# Reading a nanobody interface on an ANTAR domain protein

The starting design is a 116-residue nanobody modelled against a largely helical surface of an ANTAR domain-containing protein from Mycobacteriaceae.

Target sequence: MTTPSRREDPSSRRMIDLATGMLMGLRGCSERDAFDDLVKAVHETGIGPAALATALVHLVGGERDGVPHQTEAALVWGHLLPARVASAAVAE

Starting nanobody: QLQLVESGGGLVQAGGSMRLSCAASGSVTDDLPGWHRQAPGKQRELVAAILDGLTYYDDSVKGRFTISRDNTKNTVYLQMNSLKVEDTAVYYCARIVEGGGFSLYWGQGTQVTVSS

The predicted pose of the binder on its target:
């Protein structure tokens, strides 16, 4: 198994920070609210924050294949993604 | 299976201090530690958390509570100062552990009662 180590891993922190920023933008909320949202999602799904953050980042980026927990991330945050569709409509 | 051993709860006078501890069994290298509380008749609420070196506090406890961790002991602490009657609740340690598959673990809860 090649699952990466999580010992103060800079890439884990990077993904959590990136996901927090995405949630701030998607929800129009503070960093505290976005952080709390992530913690609550972790609690609701039982999935770790780095893994959920990674799934969210890939979901926002349109990537589906090979990413664990993408279904759970979509269930939690999928309703927020219409902003990307609305942005595309404006670009017309 | 990860087991959480909570300690430190009890009865304290308003204005007092109390420290809660949450030791995890086993080898854990990446988790989301947090403290939640549930007052009678209310929903469980997040009080404090550490997410990859960043600390979070609910506004109601900011400046009074401090979450910290000792990675060498796999233990998370909640230092509670200037306690108020409204801090009375069952406090739960929560740890989300990464290790091939994620699991959310809760402690059994410890009662904190703040008397006026």
């Amino acid at each position: 198994m090649t699952t990466p180590s999580r010992r103060e891993d800079p890439s884990s922190r990077r993904m959590i920070d990136l996901a927090t920023g995405m949630l701030m933008g998607l929800r129009g909320c503070s960093e505290r609210d976005a952080f709390d949202d992530l913690v609550k999602a972790v609690h609701e799904t039982g999935i770790g924050p780095a893994a959920l953050a990674t799934a969210l980042v890939h979901l926002v980026g349109g990537e589906r294949d090979g990413v664990p927990h993408q279904t759970e991330a979509a269930l939690v945050w999928g309703h927020l993604l219409p902003a990307r569709v609305a942005s595309a409509a404006v670009a017309e | 299976q990860l087991q959480l051993v909570e300690s430190g709860g009890g009865l304290v006078q308003a204005g007092g201090s109390m420290r809660l501890s949450c030791a995890a069994s086993g080898s854990v290298t990446d988790d989301l530690p947090g403290w939640h509380r549930q007052a009678p008749g209310k929903q469980r609420e997040l009080v404090a958390a550490i997410l990859d070196g960043l600390t979070y506090y609910d506004d109601s406890v900011k400046g009074r509570f401090t979450i910290s961790r000792d990675n060498t002991k796999n233990t998370v602490y909640l230092q509670m100062n200037s306690l108020k009657v409204e801090d009375t609740a069952v406090y739960y340690c929560a740890r989300i552990v990464e290790g091939g598959g994620f699991s959310l673990y809760w402690g059994q809860g410890t009662q904190v009662t703040v008397s006026s």

Numbering runs sequentially along each chain, without an antibody scheme. All structures and changes in binding come from a model's assessment of each variant's interface, so they are computed rather than measured.

In the binder's CDR2, Leu51 lies against target Ile16, Phe35 and Pro49, Tyr56 meets target Phe35, and Asp52 and Leu54 reach target Arg13. Leu32 of CDR1 and Ile96 of CDR3 share target Val42, while binder Phe102 covers the target loop at Ile47 and Gly48. Each trial mutates the best design so far, called the parent, and is compared with it.

## CDR2 and CDR3 on the target's helix and loop

Trial 1 makes Y56L, replacing the CDR2 ring that rests on target Phe35. The variant underperforms in silico. The model cannot place it with confidence, so its contacts are unknown, but a branched aliphatic side chain may be a poor substitute for a flat ring here.

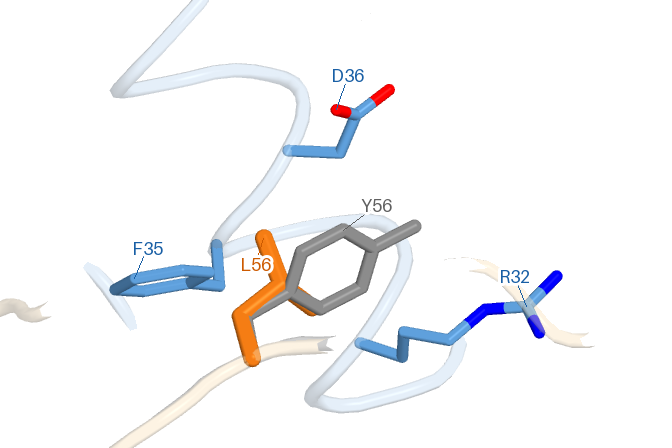
Y56L is laid onto the parent's pose near target Arg32, Phe35 and Asp36, with the old side chain gray, the new one orange and target residues blue. Dashes in these pictures mark polar contacts in a single prediction; the description keeps to bonds found in a majority of the models.

Trial 2 combines D30S and Y56R. Binder Asp30, in CDR1, only grazes target Arg6, and Tyr56 still touches target Phe35. The pair comes out behind in the prediction, with no reliable pose. Losing the ring may again matter, although the two effects cannot be separated.

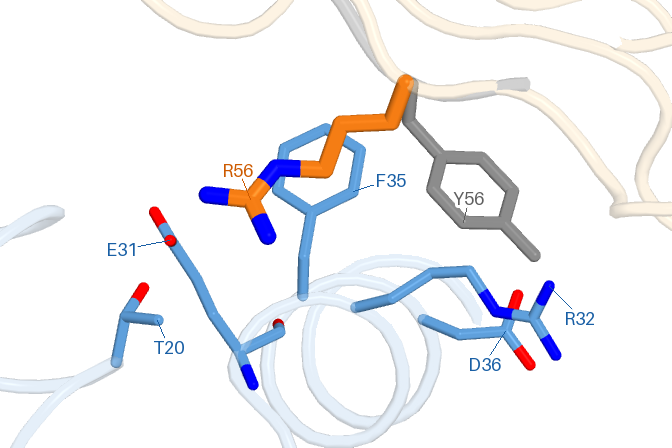
Y56R is overlaid on the parent's pose beside target Glu31, Arg32, Phe35 and Asp36.

In trial 3, F102Y adds a hydroxyl to the CDR3 ring lying over target Ile47, Gly48 and Ala51. The prediction is about level, and the parent stays. Tyr102 keeps target Ile47 and Gly48 but leaves Ala51, and its hydroxyl appears to offer no net benefit.

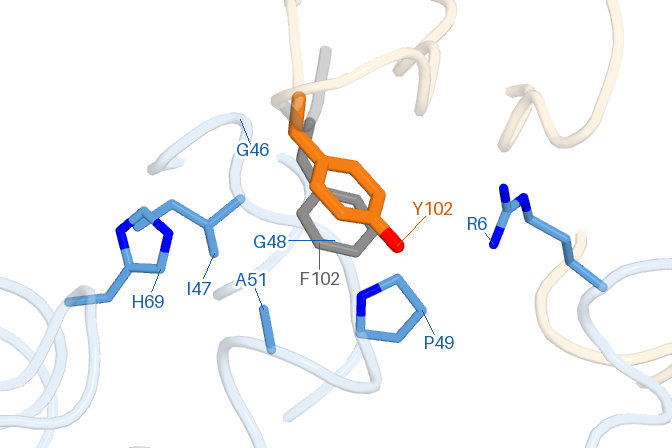
F102Y is shown with target Ile47, Gly48 and Ala51.

Trial 4 pairs L54R with Y56F in CDR2, where Leu54 touches target Arg13 and Tyr56 touches target Phe35. This variant outperforms the parent in silico, and both mutations are carried forward. Arg54 forms a salt bridge with target Glu31 and leans on Phe35, while Phe56 lies along target Asp36, Val39 and Lys40. The charge pair and the reseated ring could both help, and neither can take the credit alone.

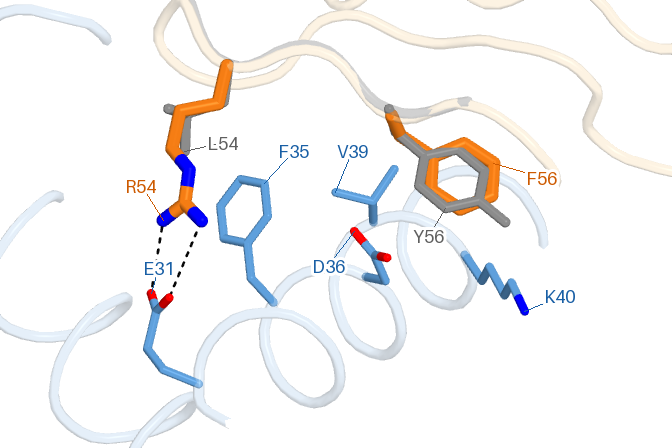
L54R and Y56F appear with target Glu31, Phe35, Asp36, Val39 and Lys40, with the old binder laid onto the new pose.

## The helical face around target Val39

Trial 5, F56N, puts a small amide in place of the binder ring spanning target Asp36, Val39 and Lys40. It falls far behind in the prediction, and no dependable pose emerges. Asparagine probably cannot cover the valine and the nonpolar stretch of the lysine as a ring does.

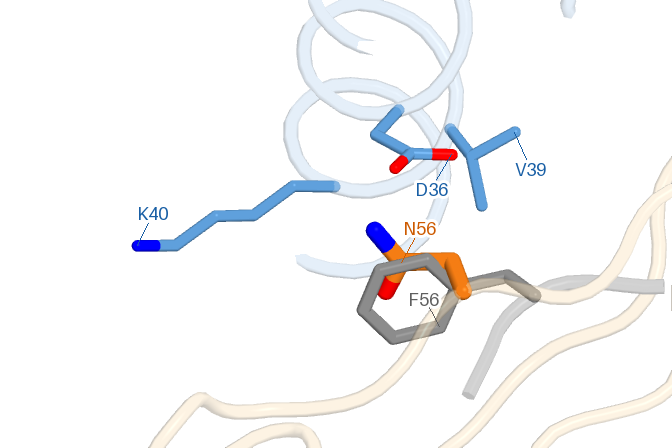
F56N is shown beside target Asp36, Val39 and Lys40.

Trial 6 introduces G34R at a CDR1 glycine in marginal contact with target His43. The variant underperforms by a wide margin in silico. Its placement is uncertain, but crowding is a plausible cause, since a long charged side chain must fit where there was none.

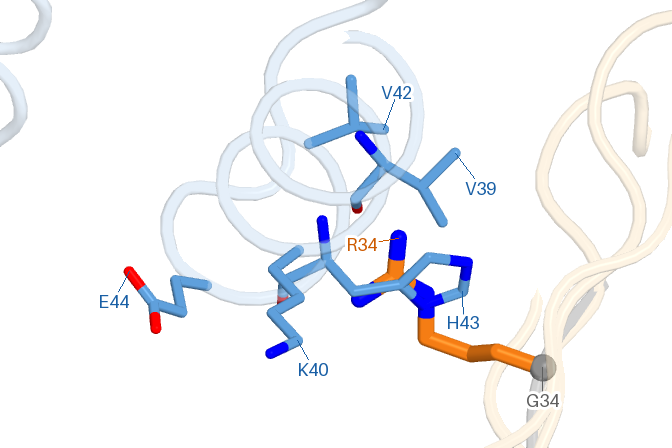
G34R is laid onto the parent's pose near target Val39, Val42 and His43.

With F56R, trial 7 offers target Asp36, Val39 and Lys40 a positive side chain instead of the binder's ring. The prediction puts it far behind, without a trustworthy pose. Arginine could in principle pair with target Asp36, but Lys40 is also close, and this patch seems to prefer an uncharged ring.

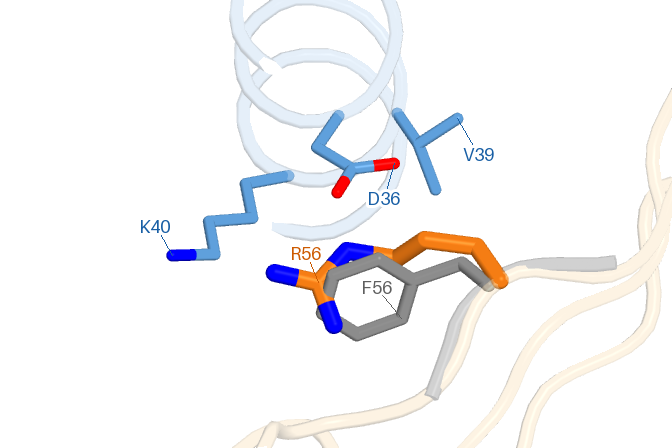
F56R is overlaid on the parent's pose at target Asp36, Val39 and Lys40.

## The loop at target Gly48 and the adjoining helix

Trial 8 makes F102S, removing the CDR3 ring from target Ile47 and Gly48. It comes out ahead in the prediction and becomes the parent. Ser102 still touches target Ile47 and adds a hydrogen bond to the Gly48 backbone. Elsewhere, binder His36 gains target His43, and binder Leu32 moves from target Pro49 to Val42 and His43. A small polar residue may suit the exposed loop backbone and let the nanobody settle differently.

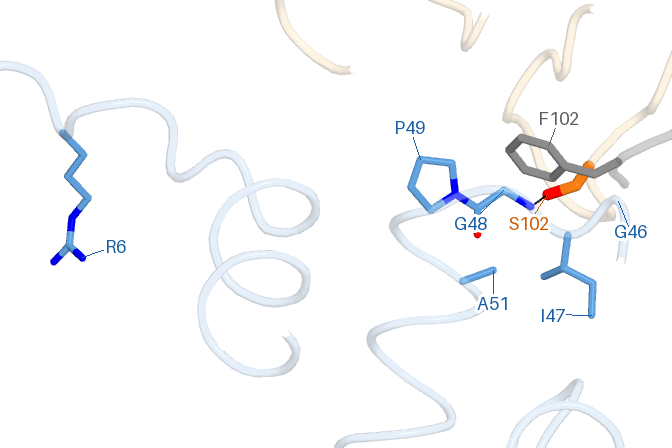
F102S is shown against the target stretch from Gly46 to Pro49.

Trial 9 repeats F56N on this new parent, in which Phe56 still meets target Asp36, Val39 and Lys40. The variant underperforms in silico. This time there is a pose to read: Asn56 touches target Phe35, Asp36 and Val39 and hydrogen bonds to Asp36, but misses Lys40. Binder Lys62 also approaches the similarly charged target Arg32. The new hydrogen bond apparently does not repay the loss of the ring.

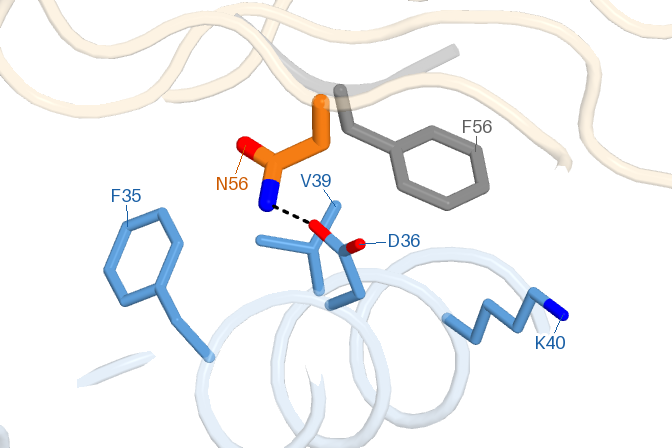
F56N appears among target Phe35, Asp36, Val39 and Lys40.

In trial 10, I96W enlarges the CDR3 residue seated on target Val42 and His43. The result is behind the parent in the prediction. Trp96 contacts target Gly48 instead, while binder Glu98 loses target Gly48 and Pro49, and binder Ser102 loses target Ile47. The indole seems too bulky for the isoleucine's site and may displace its CDR3 neighbours.

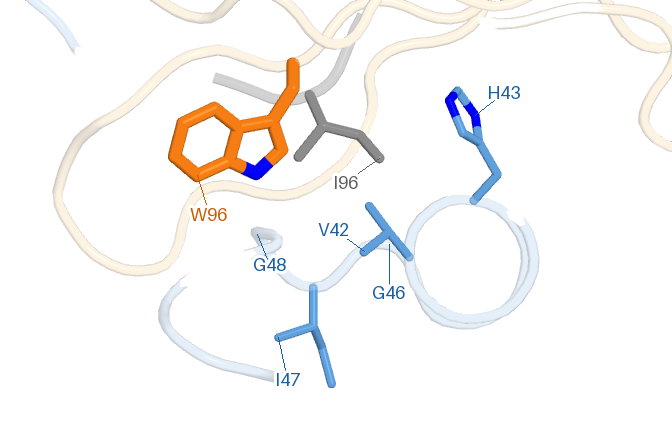
I96W is shown with target Val42, His43 and Gly48.

Trial 11 makes L32N in CDR1, where the leucine touches target Val42 and His43. It outperforms the parent in silico by a large margin and is kept. Asn32 lies against target Pro49, binder Leu51 gains target Val42, and binder Ile96 gains target Gly46. No new hydrogen bond appears. Removing the leucine may make room for other side chains around target Val42, though the contacts do not fully explain so large a gain.

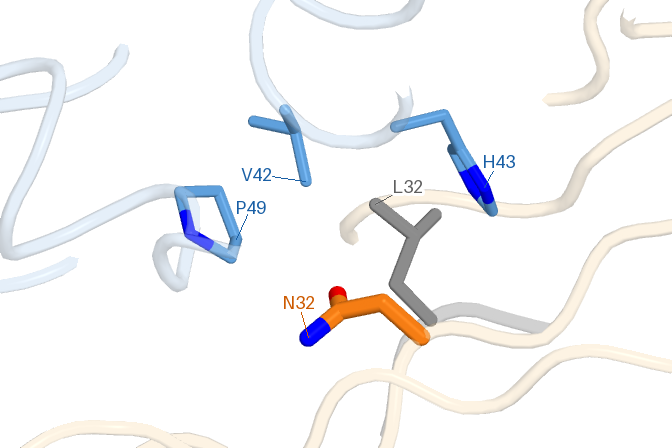
L32N is drawn with target Val42, His43 and Pro49.

Trial 12, I96T, shortens the binder side chain that now contacts target Val42, His43 and Gly46. In the prediction it lands far behind, and the model finds no convincing arrangement. Threonine keeps isoleucine's branching near the backbone but is smaller and more polar, which suggests that this site needs enough nonpolar surface.

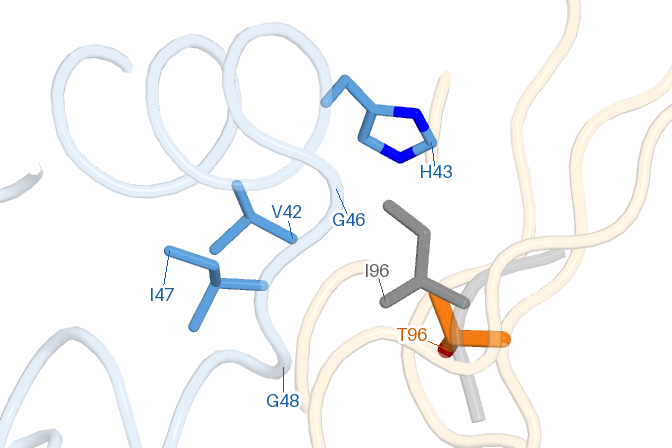
I96T is laid onto the parent's pose near target Val42, His43 and Gly46.

## Polar side chains in CDR2 and CDR3

Trial 13 uses D52L to remove a CDR2 charge beside target Ile16. The variant roughly ties in silico, so Asp52 stays. Leu52 touches target Arg13 and Ile16, while binder Leu51 loses target Val42. These shifts may cancel, and the acid appears dispensable.

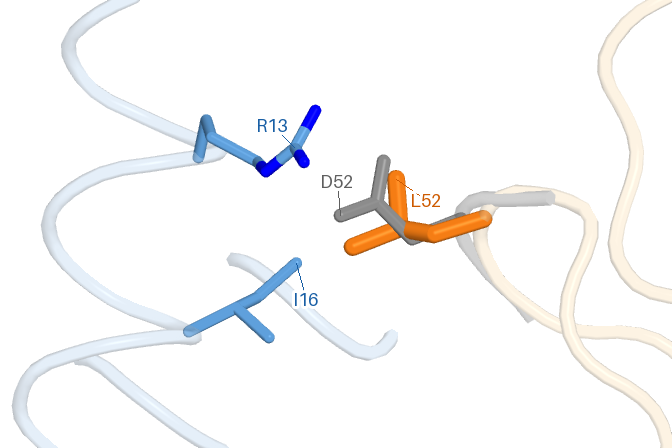
D52L is shown next to target Arg13 and Ile16.

Trial 14 reverses a CDR3 charge with E98R. In the parent, Glu98 lies along target Gly48, Pro49 and Ala50 and hydrogen bonds to the backbone of Ala50 and Ala51. The mutation underperforms severely in silico, leaving no reliable pose. Those target residues begin a helix, where free backbone NH groups generally welcome a carboxylate. Arginine is itself a hydrogen bond donor and probably cannot cap the helix in this way.

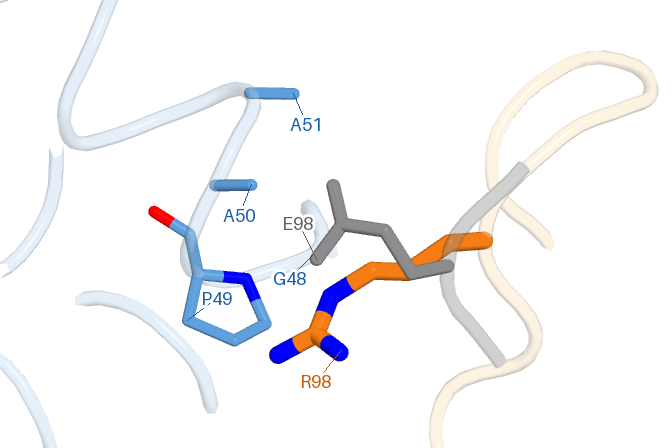
E98R is overlaid on the parent's pose at target Gly48, Pro49, Ala50 and Ala51.

Trial 15 joins S102N and L104T in CDR3. Ser102 touches target Ile47 and bonds to the Gly48 backbone, and Leu104 rests on target Gly46. The prediction is essentially unchanged, and neither mutation is kept. Asn102 hydrogen bonds to target His69, and Thr104 to the backbone of target Gly46. New polar contacts may offset those lost, so the serine's particular bond does not look essential.

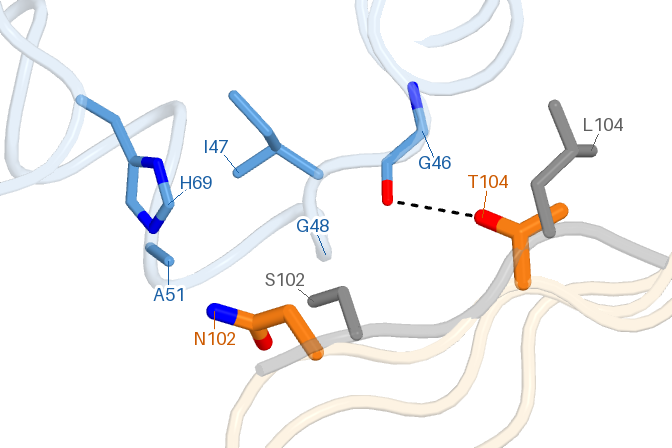
S102N and L104T appear with target Gly46, Ile47, Gly48 and His69.

## The nonpolar patch around target Val42

Trial 16 combines L51I with E98R. Binder Leu51 sits among target Phe35, Val39, Val42 and Pro49, while binder Glu98 bonds to the backbone of target Ala50 and Ala51. The pair comes out far behind in the prediction and cannot be placed confidently. Since E98R alone already causes a large drop, this says little about isoleucine at position 51.

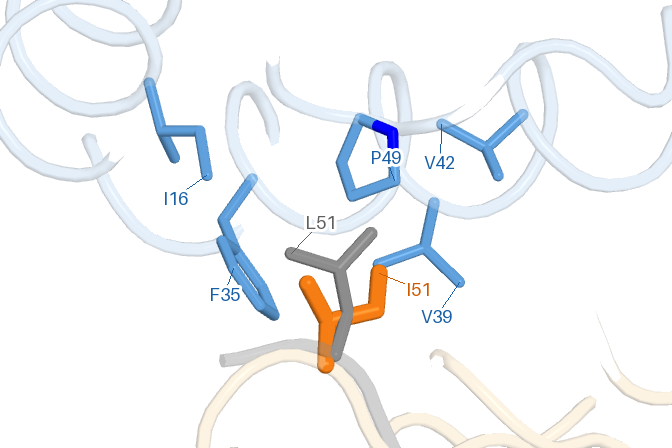
L51I is laid onto the parent's pose among target Phe35, Val39, Val42 and Pro49.

In trial 17, L51Y puts a ring into that same nonpolar cluster, and F56I removes the ring from target Asp36, Val39 and Lys40. This variant underperforms heavily in silico, with no credible pose. Tyrosine may crowd the leucine's site, and isoleucine may cover the helix poorly. The latter fits the other results at position 56, but neither mutation is isolated.

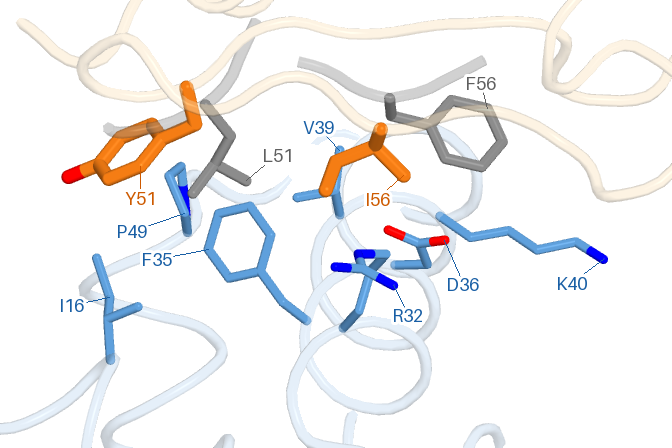
L51Y and F56I are shown with target Phe35, Asp36, Val39, Lys40 and Pro49.

Trial 18 makes I96L, moving a branch in the CDR3 side chain that touches target Val42, His43 and Gly46. The parent stays ahead in the prediction. Leu96 contacts target Gly46, Ile47 and Gly48, leaving the helix, and binder Glu98 loses its packing against target Ala50 and its bond to the Ala51 backbone. Because the two residues are isomers, shape appears to matter here as well as hydrophobicity.

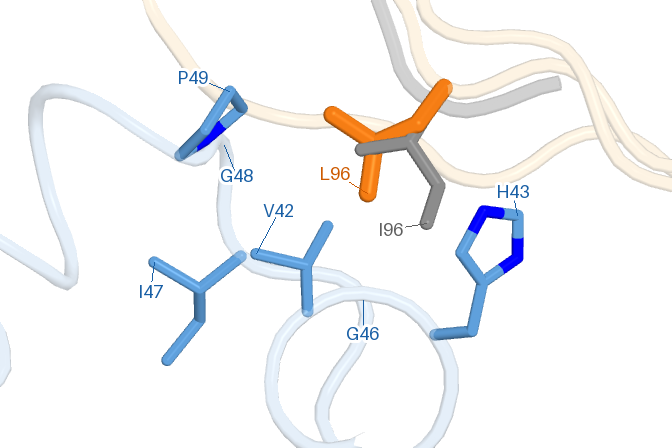
I96L is drawn with target Val42, His43, Gly46, Ile47 and Gly48.

## The interface as a whole

The best design is the one from trial 11. It carries L32N, L54R, Y56F and F102S, and comes out far ahead of the start in the prediction, with a confidently modelled interface.

Final nanobody: QLQLVESGGGLVQAGGSMRLSCAASGSVTDDNPGWHRQAPGKQRELVAAILDGRTFYDDSVKGRFTISRDNTKNTVYLQMNSLKVEDTAVYYCARIVEGGGSSLYWGQGTQVTVSS

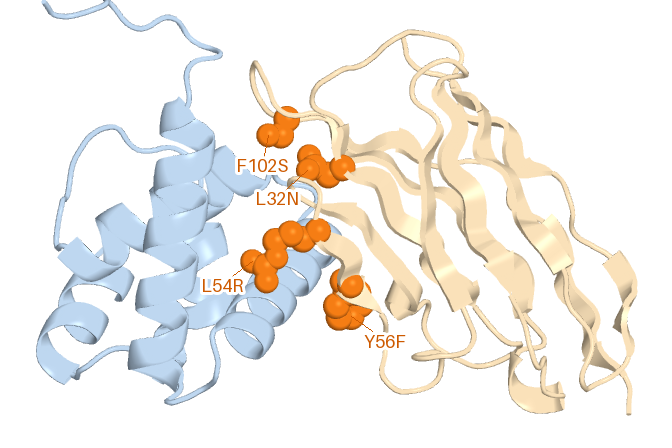
The final complex shows the target in pale blue and the binder in pale orange, with side chains that differ from the start as orange spheres.

The predictions favor a binder that covers the target helix from Glu31 to His43 and follows the loop into the next helix. The clearest preferences are for an aromatic ring at binder position 56 over target Asp36, Val39 and Lys40, isoleucine at 96 against target Val42 and His43, and glutamate at 98 on the backbone of target Ala50 and Ala51. Binder Leu51 fills the nonpolar patch and binder Arg54 pairs with target Glu31, though neither position is tested alone.

Around these, the predictions favor small polar side chains: asparagine over leucine at binder position 32, and serine over a ring at 102. Binder position 52 tolerates leucine, and 102 and 104 together accept asparagine and threonine. The changes they suggest avoiding in the binder are a nonaromatic residue at 56, a bulkier, more polar or differently branched one at 96, and arginine in place of Gly34 or Glu98.